# Strand pairing between a minibinder and indolepyruvate oxidoreductase subunit beta

An exposed strand poses a twofold chemical problem: a partner must replace the water around its backbone with well-aligned hydrogen bonds, while also accommodating the charged and nonpolar side chains alongside it. Here a 71-residue minibinder faces such a site on indolepyruvate oxidoreductase subunit beta from Bacillota. All structures and binding changes come from a model's assessment of each variant, not from measurement.

Target sequence: MKPEQAVLNILLAGVGGQGIILAGKLLARVGITLGLDVKMSEIHGMAQRGGSVVTEIRMGPQVNSPLVERGQADFIMALEQLEAWRLIPYLKKGGTVVVSTQVLKPLPVITGKQEYPAGLAAKLSRAAGKAIILDAYGLAVAAGEPRAANVVLLGALLREMGVGEEEGLAALEAVVPARYLEKNKTAFLKGYNAVGIDYNTAG

Starting binder sequence: MKKRRIIMEPDPEKRVYTFTMEWNGQEIEFPLDVKDGETRDFFFSKNDGDSMDVIAYLNDDGKIVIEIYED

Predicted structure:
């Protein structure tokens, strides 16, 4: 990313907050090492257990507020399809969605107050300028760390942002405890490479 | 690390507050929706390594609390 580029607006979402918090920390670290201003906001709802977690991240040469307004998100990354769909009003025309195929039913669905919508992958693909939909959980398992689906998605996200894999790997080294680092690096690379861009860059 | 804490009474007719402050040569903004009972965590950074964390919430006494931690 070039320093004089416009502000990049990113939303991260999921059910249950643990994986989204780490992804936000990693993404913020990437922005900092790229020499960008980073503003991040995270909403911790107290009303619902197992509810949505949304992190807003803005980064660029100069950023004064973490708020991502409706229609302004360049990227939405979501560990759960319904959470991605919920944020579509924030997606910029032509914006990109990076979503896991895993279904994690939110509390209203579990209690029967709401049905889980059918056809979310197709809806996301129609609504987004580009939709990257991958089995992040399966790739995390293949990396030997089933809890790293967030890191798999982060890899795909960074690829779509035009950020080199080395920036993501450096962020992992700075944030992830050493005992988990190698498997998280593997998970990250599986996501980074799942976007269909070949490692072969013959020049 | 520097710590500041601001406590204020909410206006009963307002729901969303937009707070502004000067930090590291920037005017920054952060919102709080007091009716939702949410805690908002904010992170602000500049490329010179300076950072600031802000936590904003409505406490048990019904007052708005803004906690500011500067690096």
């Amino acid at each position: 990313m070039k320093p004089e580029q416009a502000v990049l607006n990113i939303l991260l979402a999921g059910v249950g907050g643990q994986g989204i918090i780490l992804a936000g920390k990693l993404l913020a670290r990437v922005g900092i090492t790229l020499g960008l201003d980073v503003k991040m906001s995270e909403i911790h709802g107290m009303a619902q257990r197992g509810g949505s977690v949304v992190t807003e991240i803005r980064m660029g040469p100069q950023v004064n507020s973490p708020l991502v307004e409706r229609g302004q998100a360049d990227f939405i990354m979501a560990l759960e399809q319904l959470e991605a769909w919920r944020l579509i009003p924030y997606l910029k025309k032509g914006g990109t969605v990076v979503v896991s195929t895993q279904v994690l039913k939110p509390l209203p669905v579990i209690t029967g107050k709401q049905e889980y919508p059918a056809g979310l992958a197709a809806k996301l693909s129609r609504a987004a300028g580009k939709a990257i939909i991958l089995d992040a959980y399966g790739l995390a398992v293949a990396a030997g760390e089933p809890r790293a689906a967030n890191v798999v998605l982060l890899g795909a996200l960074l690829r779509e942002m035009g950020v080199g894999e080395e920036e993501g790997l450096a962020a992992l080294e700075a944030v992830v405890p050493a005992r988990y680092l190698e498997k998280n690096k593997t998970a990250f690379l599986k996501g980074y490479n799942a976007v269909g861009i070949d490692y072969n860059t013959a020049g | 690390m520097k710590k500041r804490r601001i406590i204020m009474e909410p206006d009963p007719e307002k729901r969303v507050y937009t707070f502004t402050m000067e930090w590291n040569g920037q005017e920054i903004e952060f919102p709080l929706d007091v009716k939702d009972g949410e805690t908002r965590d904010f992170f602000f950074s500049k490329n010179d390594g300076d950072s600031m964390d802000v936590i904003a919430y409505l406490n048990d006494d019904g007052k708005i609390v803004i906690e500011i931690y500067e690096d």

The binder's fourth strand pairs with the target between V38 and H44, and its third strand meets the target loop around N64. Each step makes substitutions in the current lead, the best binder so far, and is compared with it.

## The fourth strand and its surroundings

Step 1 makes T39L/K46Y. T39 pairs its backbone with target H44, and K46 grazes target D37. The variant's predicted grip loosens. It has no reliable placement on the target, so contacts cannot show which substitution is responsible.

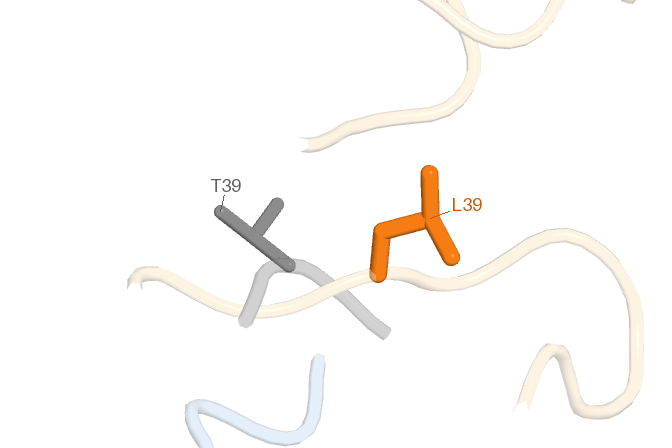
T39L is overlaid on the earlier pose, old side chain gray and new orange, with no target residue (blue in other close-ups) near enough to draw. The close-ups each come from a single predicted structure, whose polar contacts are dashed; the text counts only contacts that most of the models share.

Step 2, N47L, changes a loop residue resting against target G35. Predicted binding trails that of the current lead. The binding mode becomes uncertain, which suggests that a small polar amide suits this loop better than a branched hydrocarbon.

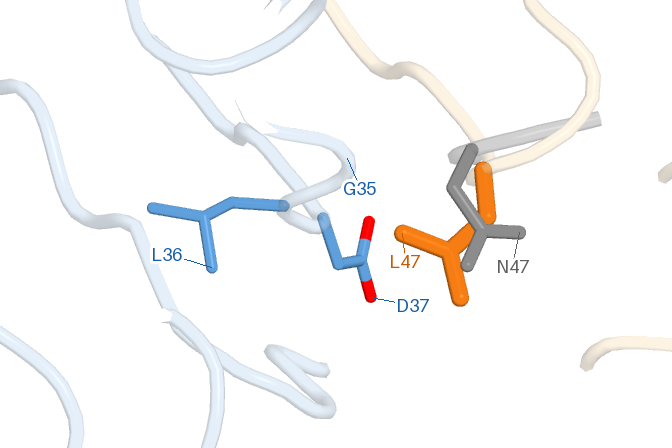
N47L is shown with target G35, L36 and D37.

Step 3 makes E29I/D41F. E29 pairs with the backbone of target N64. D41 pairs with target E42, close to its like charge, and hydrogen-bonds to target H44. Affinity is expected to sink below the lead's. No dependable complex emerges; any relief of repulsion may be outweighed by added bulk or lost polarity.

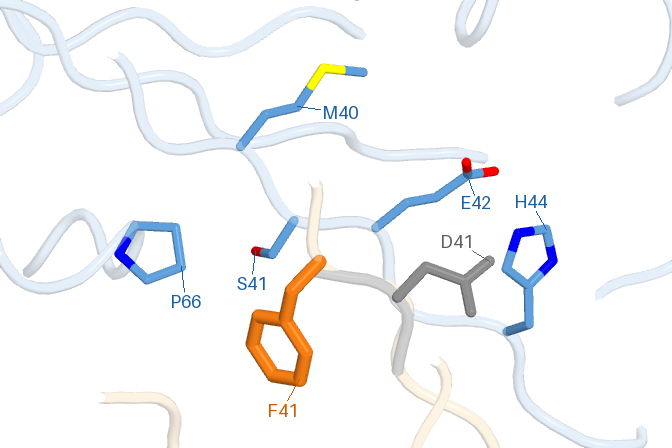
D41F is shown with target M40, S41, E42, H44 and P66.

Step 4 makes E38I/S45D. E38 brushes target I43 and H44, while S45 lies against target I32 and hydrogen-bonds to target V38 and K39. The upshot is weaker predicted binding. The pose is unresolved, but a carboxylate at position 45 could be costly beside nonpolar I32.

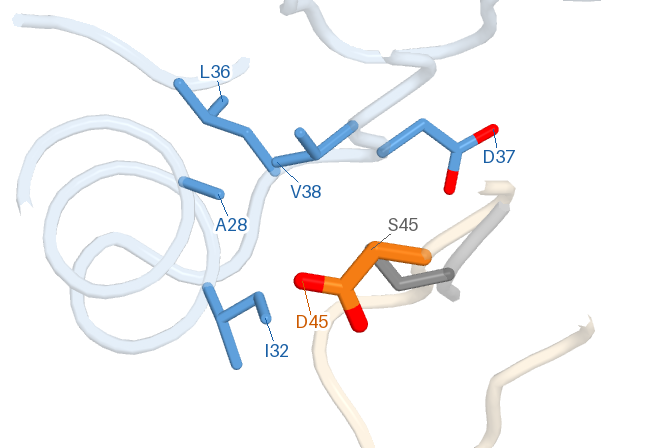
S45D is overlaid on the earlier pose near target I32, D37 and V38.

Step 5, L58V, shortens a fifth-strand residue with no lasting target contact. The modelled grip neither tightens nor loosens. V58 also stays off the interface, which probably explains the tolerance, although binder D41 gains packing against target H44. The substitution is not kept.

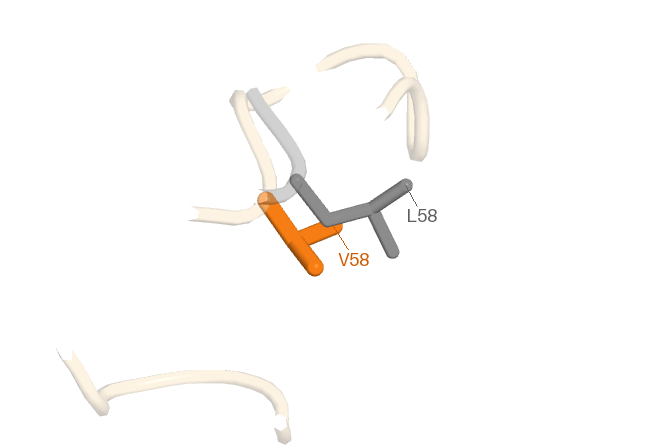
L58V is shown, with no target residue close enough to draw.

## The third and fourth strands

Step 6, E29T/D41T, replaces the acids paired with target N64 and E42. Predicted binding resembles that of the current lead, which stays in place. Both backbone pairings survive, and the T29 backbone adds a hydrogen bond to target S65. T41 keeps the bond to target H44 and also packs against it. Small polar residues appear sufficient, and removing the like charge brings no evident net benefit in this pair.

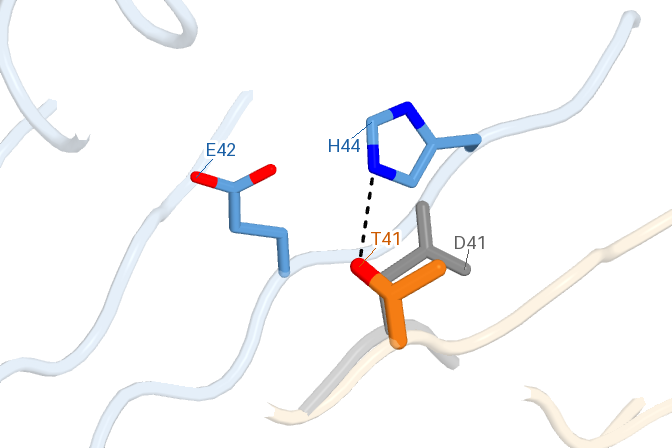
D41T is shown with target E42 and H44.

Step 7 makes F42Q/F44D. Both rings touch target P66, with F42 also meeting target S41 and F44 target K39. Computed affinity falls below the lead's. The variant finds no convincing position, plausibly because polar groups replace the nonpolar cover over the proline.

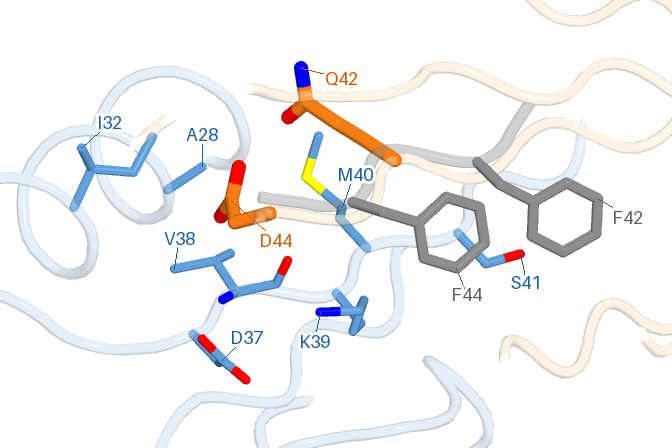
F42Q/F44D is overlaid on the earlier pose near target V38, K39, M40 and S41.

Step 8 makes Q26E/S45D. Q26 hydrogen-bonds to target D37, K39, N64 and the V63 backbone; S45 contacts target I32, V38 and K39. This variant is predicted to bind less well, and its placement is uncertain. E26 could repel target D37, but S45D also appears in step 4 and might account for both losses.

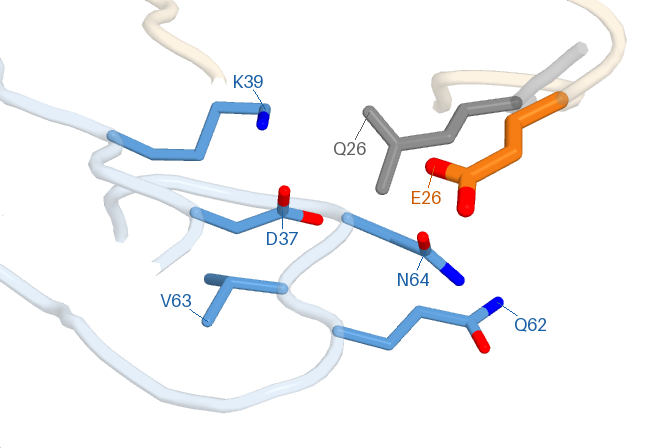
Q26E is overlaid on the earlier pose near target D37, K39, V63 and N64.

Step 9 makes G37L/D41W. Loop residue G37 has no regular partner, whereas D41 engages target E42 and H44. The predicted hold on the target slackens, and no clear pose remains. Together with steps 3 and 6, this suggests that position 41 accepts threonine more readily than a large ring, although none of these substitutions is tested alone.

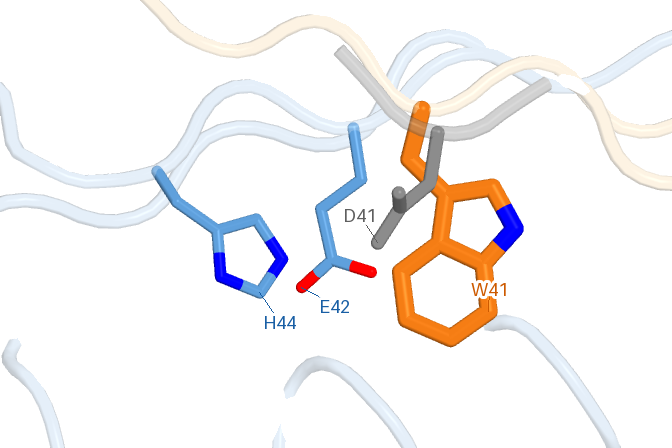
D41W is shown with target E42 and H44.

Step 10, F42M, replaces the ring lying against target S41 and P66. Predicted binding surpasses that of the starting design, and the variant becomes the current lead. M42 keeps the S41 contact but loses P66. A flexible nonpolar chain may let the strands settle together more easily, though the contacts alone do not explain the gain.

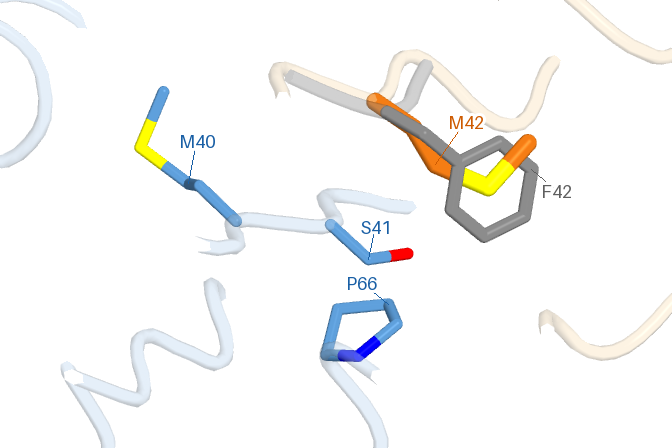
F42M is shown with target M40, S41 and P66.

Step 11 makes R40W/M42I. In the current lead, R40 hydrogen-bonds to target S41, leans on target I43 and forms a salt bridge with target E56; M42 also touches S41. Expected affinity drops far below the lead's, with no trustworthy pose. Tryptophan cannot form the salt bridge, a likely cost, and branching at position 42 may contribute.

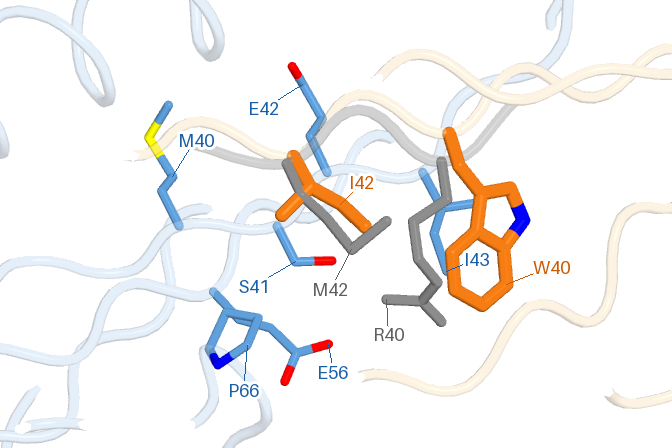
R40W/M42I is shown with target S41, I43, E56 and P66.

Step 12 makes E22D/E29T. E22, on the second strand, has no stable target contact, while the E29 backbone bonds to target N64 and S65. The result is better predicted binding, and both substitutions join F42M in the lead. T29 keeps the same bonds, D22 stays off the interface, and binder N47 gains packing against target L36. Threonine's preference for strands may help, but the pair containing it in step 6 is neutral, so credit remains unassigned.

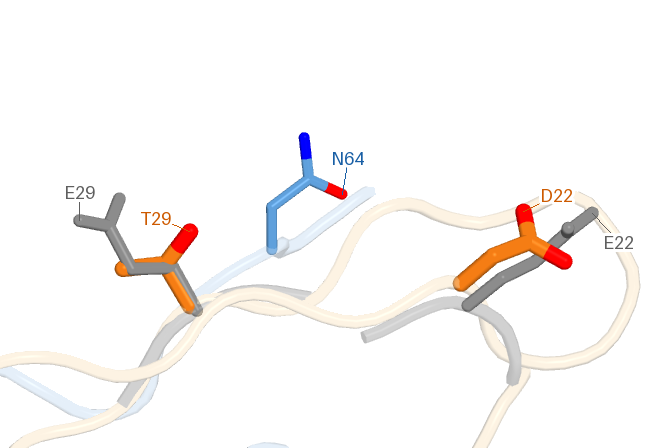
E22D/E29T is shown with target N64.

## The central strand, loops and scaffold

Step 13 makes M42H/F44D. M42 rests against target S41, and F44 against target K39 and P66. The modelled grip loosens sharply, and the binder's position becomes ill defined. As in step 7, lost nonpolar packing is a plausible cause, although both steps share F44D and neither isolates it.

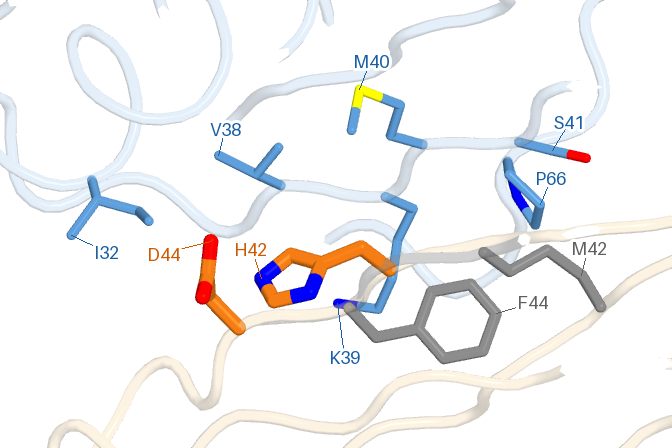
M42H/F44D is overlaid on the earlier pose near target K39, M40, S41 and P66.

Step 14 makes G37N/E38F. G37 now skims target H44, G45 and M46, and E38 lies against target I43. Computed binding lags behind the current lead's. N37 has no persistent contact, and F38 only grazes target H44. The loop appears to lose its fit against I43 despite the more hydrophobic side chain.

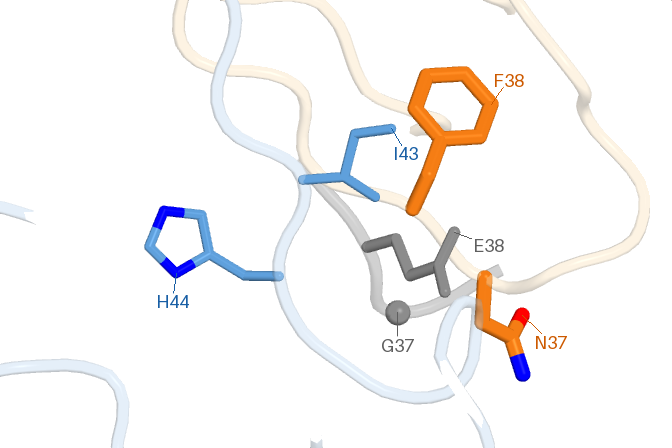
G37N/E38F is shown with target I43 and H44.

Step 15 makes R40P/D41N. R40 engages target S41, I43 and E56, and D41 engages target E42 and H44. Affinity is predicted to sink far below the lead's, and no reliable complex forms. Proline removes both the positive charge and a backbone NH and tends to distort strands, making it the likelier cause, though D41N is not tested separately.

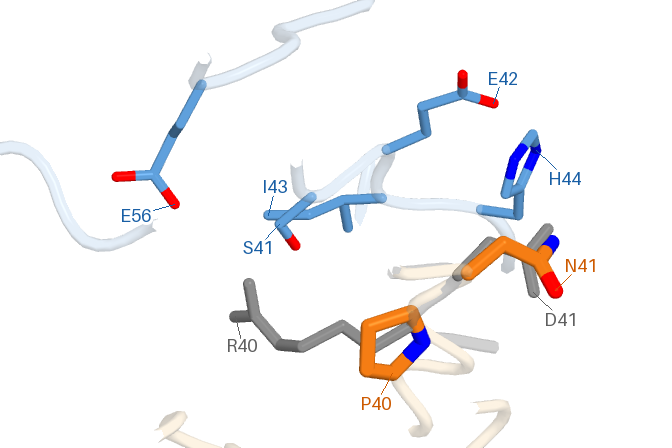
R40P/D41N is shown with target S41, E42, I43, H44 and E56.

Step 16 makes E27K/F43S. E27 makes only glancing contact with target N64, whereas F43 packs against target I32 and M40 and pairs with the M40 backbone. Here the prediction is much weaker binding. The pose is undetermined, but serine would probably leave that hydrophobic patch uncovered; the charge reversal may also matter.

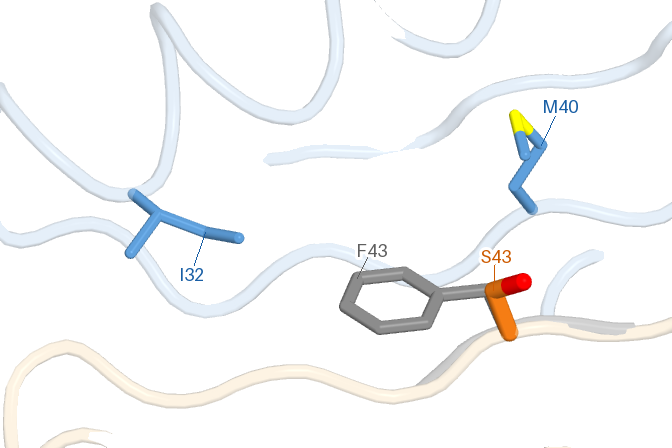
F43S is shown with target I32 and M40.

Step 17, Y17Q/S51T, changes a loop residue and a fifth-strand residue, neither in sustained contact with the target. The predicted grip tightens, and both substitutions are kept. The new residues also lie off the interface, but binder P31 gains packing against target P66, and binder N47 a hydrogen bond to the target P61 backbone. An indirect adjustment of the fold is possible, with neither substitution separable from the other.

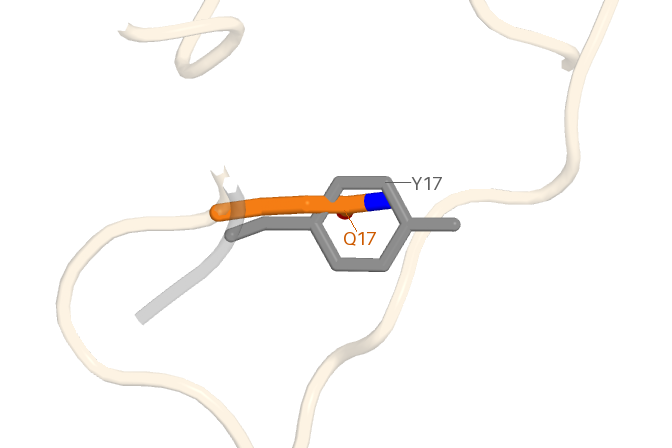
Y17Q is shown, with no target residue close enough to draw.

## The interface as a whole

The best design carries Y17Q/E22D/E29T/F42M/S51T. It is predicted to bind far better than the starting design, and its interface is modelled with confidence.

Final binder sequence: MKKRRIIMEPDPEKRVQTFTMDWNGQEITFPLDVKDGETRDMFFSKNDGDTMDVIAYLNDDGKIVIEIYED

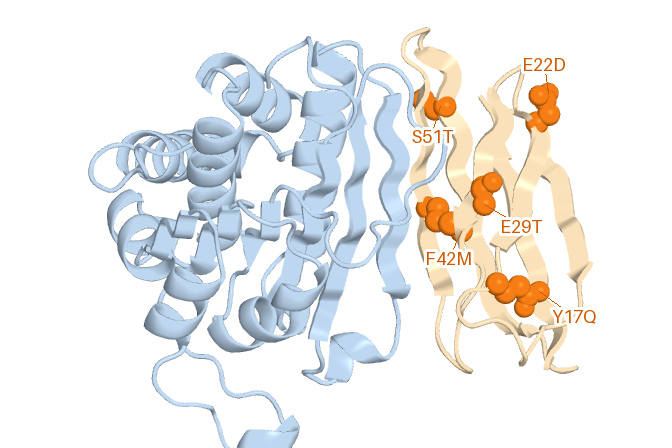
The final complex shows the target in pale blue and the binder in pale orange, with side chains that differ from the start as orange spheres.

The predictions favor a binder strand whose positions 39, 41, 43 and 45 pair with target H44, E42, M40 and V38. Its center is nonpolar: F43 covers target A28, I32 and M40, F44 meets target K39 and P66, and methionine is preferred to phenylalanine at 42. Around this center, they favor arginine at 40 for target E56, aspartate or threonine at 41, a small neutral serine at 45 and asparagine at 47. On the third strand, the Q26 amide, T29 backbone and nonpolar F30 and P31 hold the target loop from V63 to L67.

The predictions disfavor leucine at binder position 47. Less certainly, because the evidence comes from paired substitutions, they also disfavor acids at 44 or 45, large rings at 41, loss of R40 or F43, and added bulk at 37 and 38. They favor preserving the paired strand while making modest changes within and around it.